Designing a minibinder against a DUF2635 domain-containing protein

The surface to be covered on this DUF2635 domain-containing protein from Pseudomonadota has two parts. A long loop offers valines, prolines and exposed backbone, and a neighboring helix offers a tyrosine and two arginines.

Target sequence: MAKTMYVKPGEGRVVPDPERGDELPANGRTVPRNVYWRRRVAALDVIECDPPAVVPAAASVVTPAKTVTPVTGDTDNKGAQ

The starting binder, a helical protein of 85 residues: PSLEELVERYVREPGVRRRLRRIIRRNVRRIGGSSRTYRRMLRRIRRNLRLYARGLATAAMVADFIEMMFDIAASRYEARRRRNQ

Predicted complex (target, then binder):
Amino acid sequence: MAKTMYVKPGEGRVVPDPERGDELPANGRTVPRNVYWRRRVAALDVIECDPPAVVPAAASVVTPAKTVTPVTGDTDNKGAQ
Amino acid sequence: PSLEELVERYVREPGVRRRLRRIIRRNVRRIGGSSRTYRRMLRRIRRNLRLYARGLATAAMVADFIEMMFDIAASRYEARRRRNQ
């Protein structure tokens, strides 16, 4: 079954995302369960975890100085960065 | 600069160099010489090799990244080719 998983970078790692063309953010990202990402989990380059609860996402509250889009921009789309 | 030159520049370990060069040689023909796609891949692979040289990435991660970049590029090249017949 084609699924996604939520991963974050392992300690001391910067993990590129070949489909998006950026790197995995420190807080993590939902990625497809393809061979690339499964191997990153197996090698401990990323850590599979539960996605954070989103709704109270005080995301905008937690970082009010965060008007920059690269982190809080689209989480589901790689549109206009 | 070619992908093989980038590997030689950033990777010191002979075994890792050999592995990466073999991956590159195996896959370079799959993308049919699209220079735009290839140059975009070079930029992304160069960045990943720099992470490896700084100890922030592993040889396995770089190898898997290169293979995945070729898989993506080859798939897109083939789709464009069918459209442009």

All structures here are modeled, and each verdict on binding is a prediction drawn from those models, with nothing measured. Each mutant is built on and compared with the incumbent, the best design so far. All swaps are in the binder, and residues belong to the binder unless marked as the target's.

1. Q: What happens with N48Y in helix 3 and D71E in helix 4? A: The mutant is predicted to bind about as well as the start, which remains the incumbent. Y48 keeps the asparagine's contact with target P16 and reaches target E23 with a hydrogen bond, while position 71 has no lasting contact either way. However, R47 and L56 lose their hydrogen bonds to the backbone of target G21 and V14, which may cancel the gain.

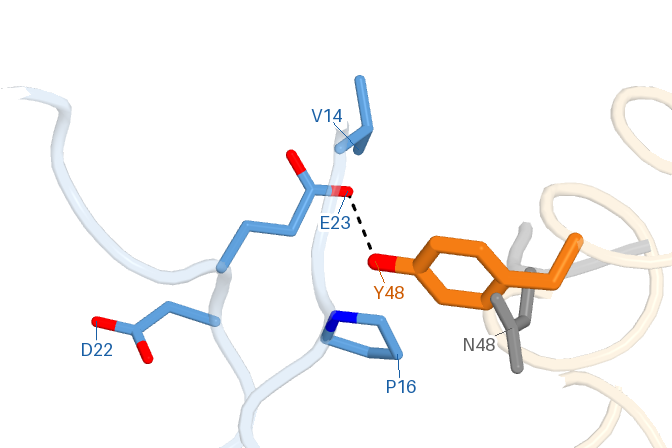
N48Y near target V14, P16, D22 and E23, with the old side chain gray, the new one orange and target residues blue. Only one of the repeated predictions is pictured each time, with dashes for its possible hydrogen bonds; only those that persist from model to model count as bonds in the text.

2. Q: How about I45M in helix 3 with M69R in helix 4? A: This mutant is predicted to bind far better and becomes the incumbent. M69 simply rests against target P18, whereas R69 also hydrogen-bonds to its backbone, as arginine readily does with exposed carbonyls. Position 45 stays off the interface. Elsewhere, G55 gains a hydrogen bond to target R13 and L51 reaches target P16, though N48 and M61 each give up some packing. Arginine is the likelier cause, but the swaps are not tested apart.

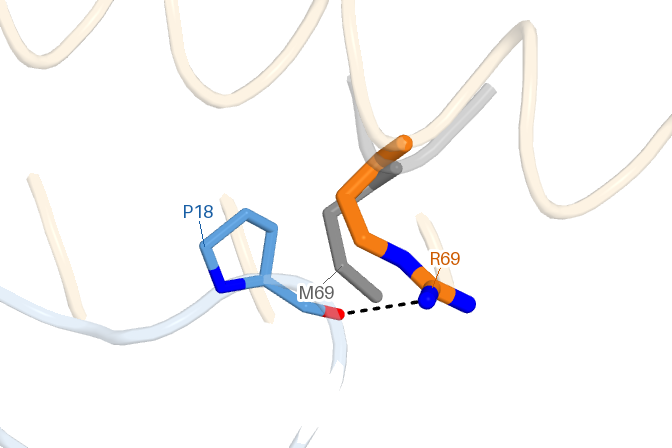
M69R beside target P18.

3. Q: What follows from E13Q, L42F and R69M? A: The result is a far poorer predicted binder. Loop position 13 and helix 3 position 42 make no lasting target contact before or after. M69 loses the arginine's hold on target P18, and the recent gains at G55 and L51 vanish too, suggesting that R69 helps seat the binder along the loop.

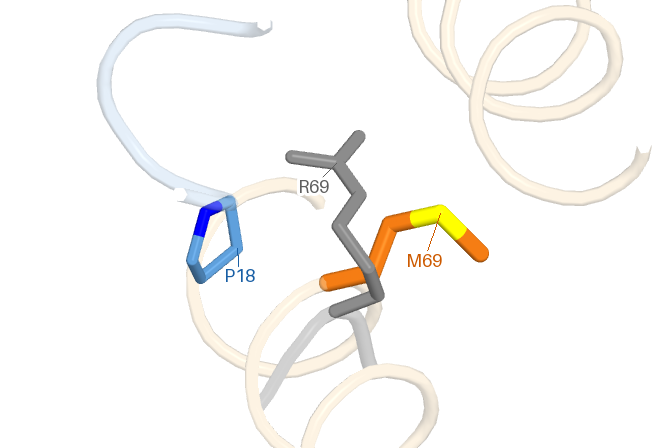
R69M beside target P18.

4. Q: What do R47N, L56M and D64E do together? A: They are predicted to impair binding severely, and the mutant cannot be placed reliably on the target. In the incumbent, R47 only grazes target G21, loop residue L56 pairs backbones with target V14, and D64 in helix 4 forms salt bridges with target R39 and R40. Glutamate keeps the charge, but its extra length may misplace it. The other swaps could share the blame.

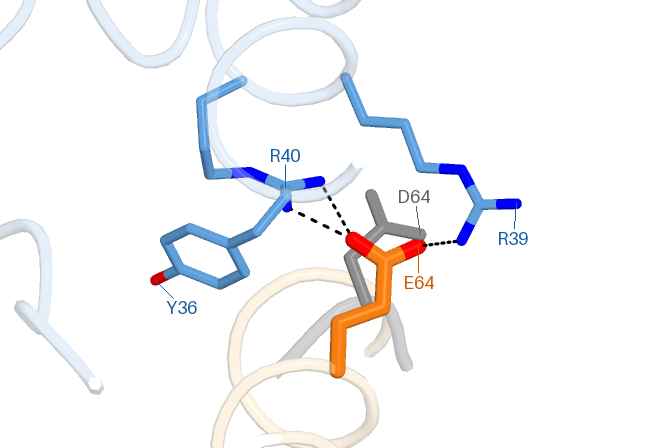
D64E with target Y36, R39 and R40.

5. Q: How does T37L fare with F65T? A: The mutant is predicted to bind worse. Position 37 in helix 3 makes no lasting target contact. F65 in helix 4 lies against target P16, P18 and Y36; the smaller threonine keeps the first, lets go of the second and hydrogen-bonds to the third. M61 gains target V15 and D45, while L51 loses target P16. Here the new contacts may not repay the lost packing.

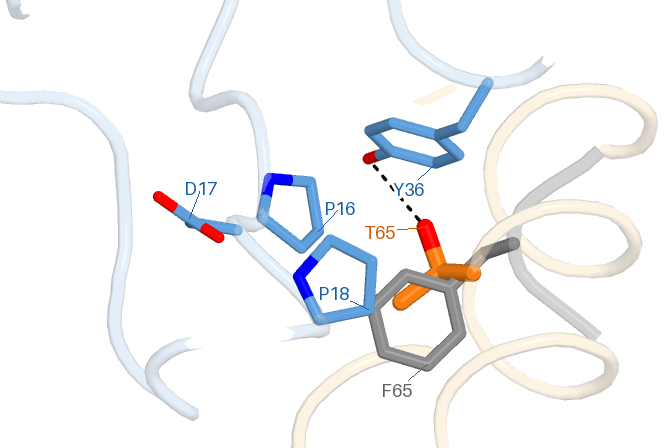
F65T among target P16, D17, P18 and Y36.

6. Q: What if R18A, N48Y and F65T are combined? A: This is a better predicted binder, and all three swaps pass into the new incumbent. Y48 settles against target P16, which N48 only brushes. T65 again hydrogen-bonds to target Y36, with the same shifts at M61 and L51. Binder position 18, in helix 2, has no lasting target contact. Since neither earlier mutant carrying N48Y or F65T comes out ahead, the combination or R18A may be responsible; the contacts do not settle it.

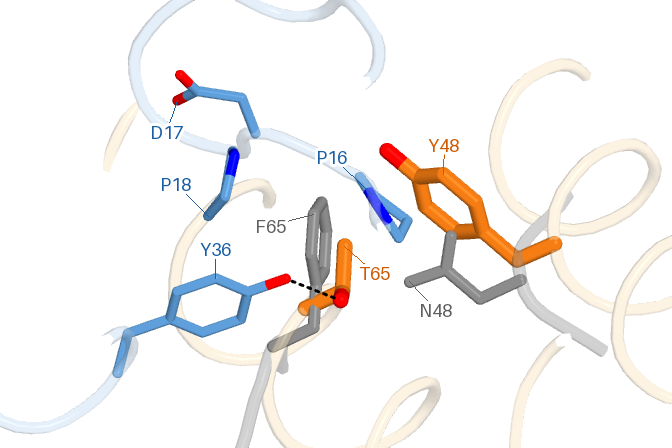
F65T and N48Y with target P16, D17, P18 and Y36.

7. Q: Where do L56H and M61I lead? A: They give a far poorer predicted binder. H56 keeps the loop's backbone pairing and packing with target V14. In helix 4, M61 spans target V15, P16, R40 and D45, and the shorter, branched isoleucine misses the valine. Lost reach, or a more polar side chain against target V14, may matter, but the contacts change little for so large a drop.

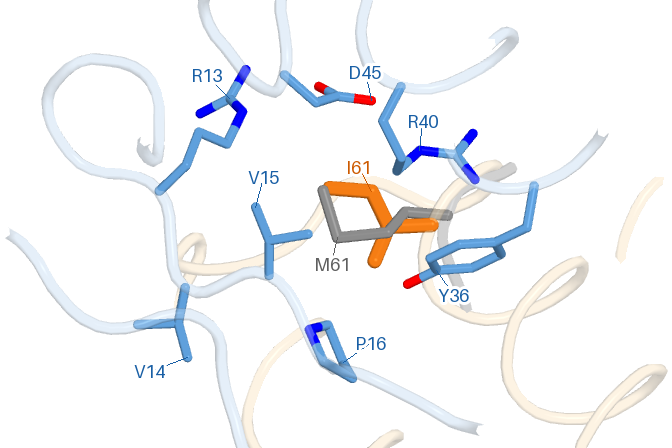
M61I among target R13, V14, V15, P16, Y36, R40 and D45.

8. Q: What is the effect of Y48I with I72V? A: The pair is predicted to impair binding greatly. I48 still meets target P16, but V72 in helix 4 loses the isoleucine's contact with target E19. Both side chains shrink, and aromatic rings generally stack well on proline, so thinner packing at either site could be the cause.

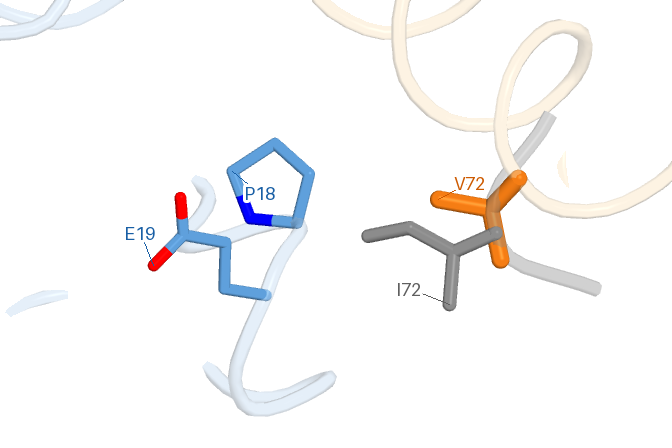
I72V near target P18 and E19.

9. Q: Suppose T65F and R69M restore two starting residues? A: The mutant is predicted to bind far worse. Both residues touch target P18, but neither side chain can make the former hydrogen bonds to target Y36 and the target P18 backbone. L56 and M61 also lose some packing. New hydrogen bonds from R44 and Y48 to target D22 and E23 apparently do not compensate.

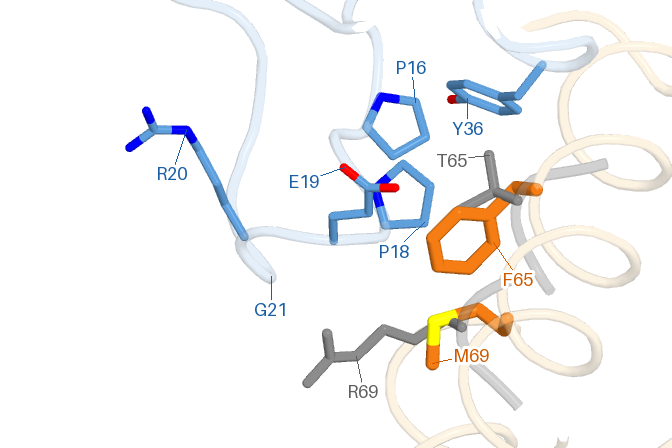
T65F and R69M with target P16, P18, E19, R20, G21 and Y36.

10. Q: What comes of V28L, R69M and Y77R? A: The mutant is a much poorer predicted binder. Positions 28 in helix 2 and 77 in helix 4 stay clear of the target, while M69 loses the backbone hydrogen bond and only skims target P18. That loss seems to outweigh new bonds from R47 and Y48 to the backbone of target G21 and D22, even with R19 no longer near the like-charged target R39.

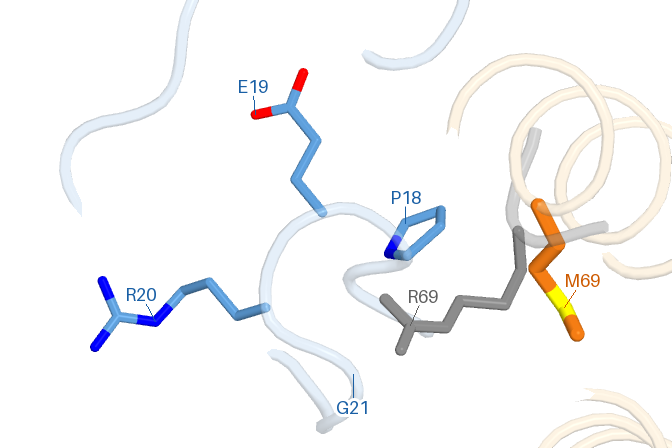
R69M near target P18, E19, R20 and G21.

11. Q: How do the helix 4 neighbors M68Q and R69M perform? A: They are predicted to impair binding sharply. M68 covers target P18, E19 and Y36, and the polar glutamine loses the glutamate. M69 touches target P18 without the hydrogen bond, and G55 loses its bond to target R13. R44 and Y48 pick up target G21, but contacts at that end of the loop again look like a poor substitute.

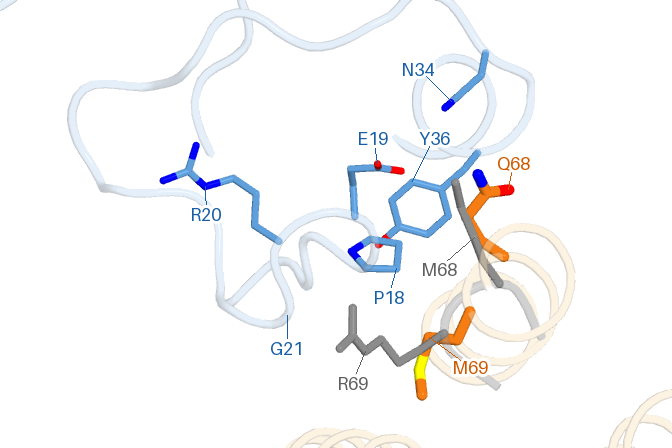
M68Q and R69M with target P18, E19, R20, G21, N34 and Y36.

12. Q: What about D64F, M68I and R69Y? A: This mutant is predicted to bind far worse, with no dependable bound arrangement to inspect. Phenylalanine cannot replace the salt bridges from D64 to target R39 and R40, and the other swaps reshape two side chains that lie on target P18. Any of them could contribute.

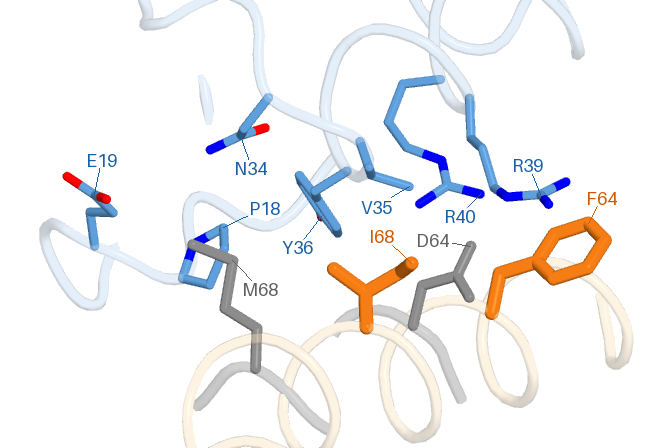
D64F and M68I with target P18, E19, Y36, R39, R40 and their neighbors.

13. Q: What results from Y48H, D64Q and I72Y? A: The trio makes a far poorer predicted binder, whose position on the target is uncertain. In the incumbent, Y48 rests on target P16 and I72 on target E19. Glutamine at 64 stays polar but offers target R39 and R40 no opposite charge, a plausible cost alongside any disturbed packing.

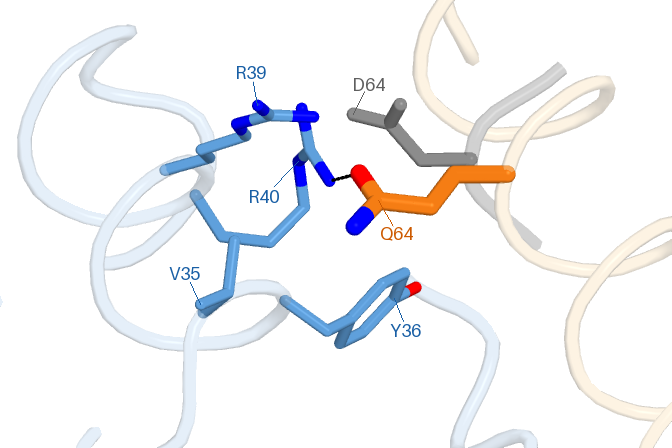
D64Q with target V35, Y36, R39 and R40.

14. Q: How does the binder respond to D64N and T65I? A: It is predicted to bind far worse, and no trustworthy complex emerges. Asparagine has nearly the shape of aspartate without its charge, and isoleucine lacks the hydroxyl that bonds to target Y36. Losing both kinds of polar link to the target's helix may explain the result.

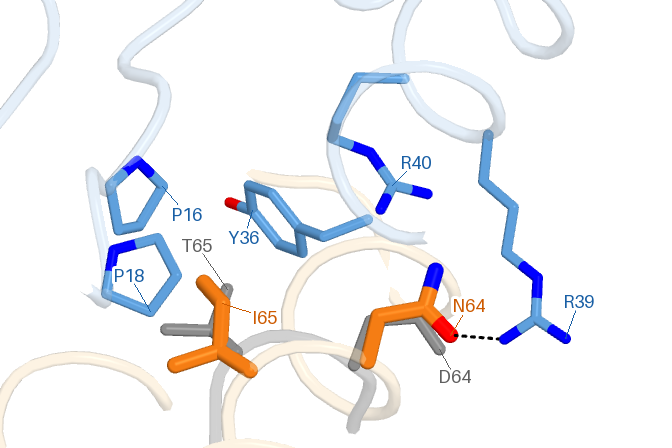
D64N and T65I with target P16, P18, Y36, R39 and R40.

15. Q: What do R19E, L51M and M68L bring? A: They are predicted to impair binding heavily, leaving the binding geometry unresolved. R19 in helix 2 sits near target R39, so reversing its charge could in principle help. But L51 in helix 3 lies on target V14 and M68 on target P18, E19 and Y36, and these fits may depend on shape as well as hydrophobicity. The effects cannot be separated.

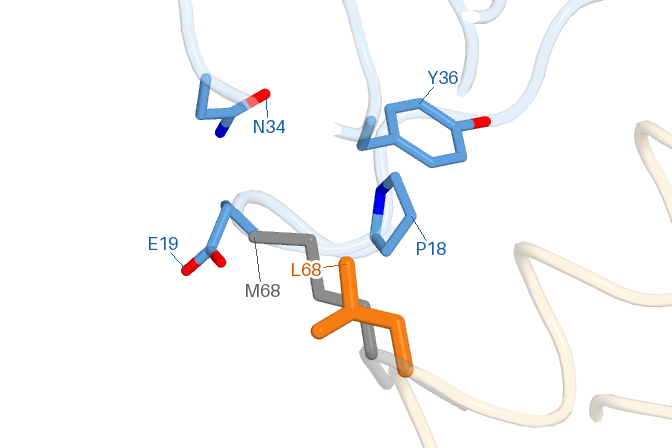
M68L among target P18, E19, N34 and Y36.

16. Q: What happens with M61W, R69Q and I72K? A: The mutant is a far poorer predicted binder and finds no convincing placement. Tryptophan may be too bulky for the methionine's space among target V15, P16, R40 and D45, and glutamine may fall short of the target P18 backbone. Lysine could pair with target E19, which I72 touches, but nothing shows that it does.

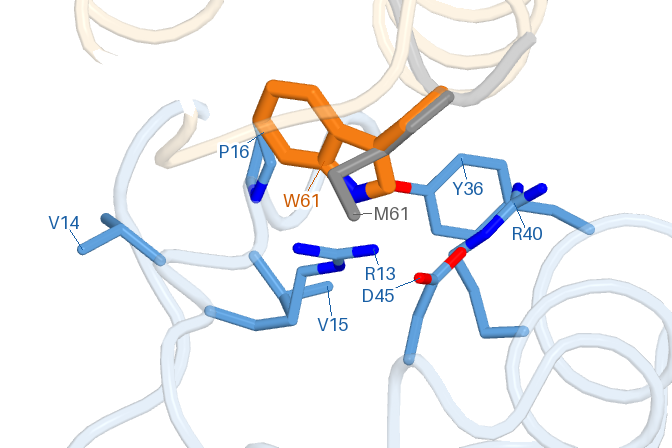
M61W, laid onto the incumbent's pose, with target V15, P16, R40, D45 and nearby residues.

17. Q: How do A60E, T65V and R69K fare in helix 4? A: The mutant is predicted to bind much worse. Position 60 only grazes target R40 either way. V65 touches target P16 and Y36 but lacks the threonine's hydrogen bond, and I72 slips off target E19. K69 keeps both the packing and the backbone bond at target P18, so that bond alone does not secure the outcome.

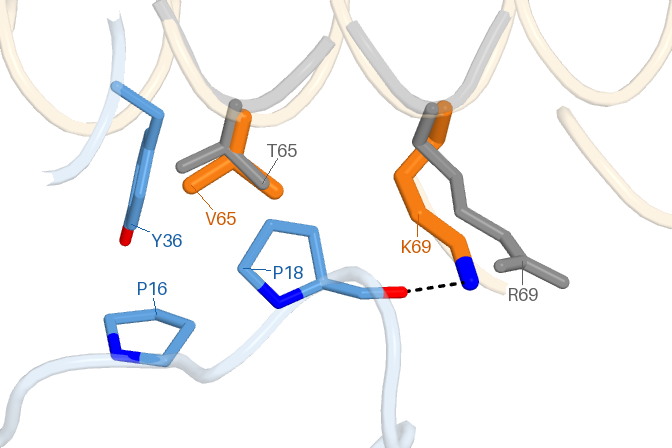
T65V and R69K with target P16, P18 and Y36, the old binder laid onto the new pose.

The best design overall is mutant 6, which carries R18A, I45M, N48Y, F65T and M69R. It is predicted to bind far better than the start, and its interface is modeled with confidence.

Final sequence: PSLEELVERYVREPGVRARLRRIIRRNVRRIGGSSRTYRRMLRRMRRYLRLYARGLATAAMVADTIEMRFDIAASRYEARRRRNQ

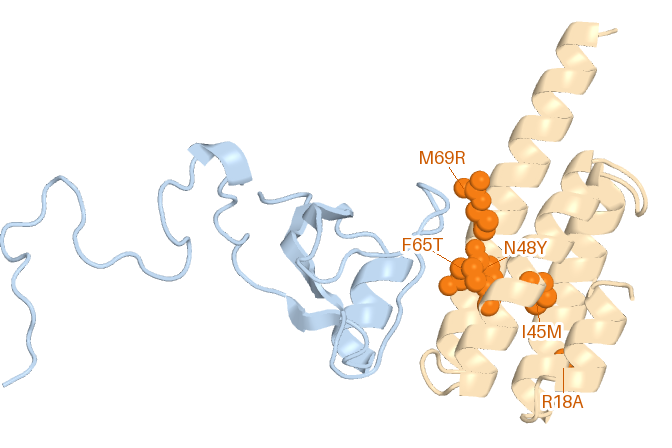
The whole final complex, with the target pale blue, the binder pale orange and side chains that differ from the start as orange spheres.

The predictions favor a binder whose helix 4 carries most of the interface, although the swaps come in groups and each preference is an inference. The best-supported choices are aspartate at 64, facing target R39 and R40, and arginine at 69, reaching the target P18 backbone. Flexible methionines at 61 and 68 span the target's loop and helix, and isoleucine at 72 reaches target E19. Threonine at 65, bonded to target Y36, is favored in the company of A18 and of Y48 on target P16. L51 and L56 cover target V14, while the backbone at 55 and 56 holds target R13 and V14.

The predictions argue against neutralizing or lengthening D64, returning to methionine at 69, replacing the methionines at 61 and 68, or shrinking 48 and 72 together. They also disfavor trading the hydrogen bond at target P18 for new ones around target G21 to E23.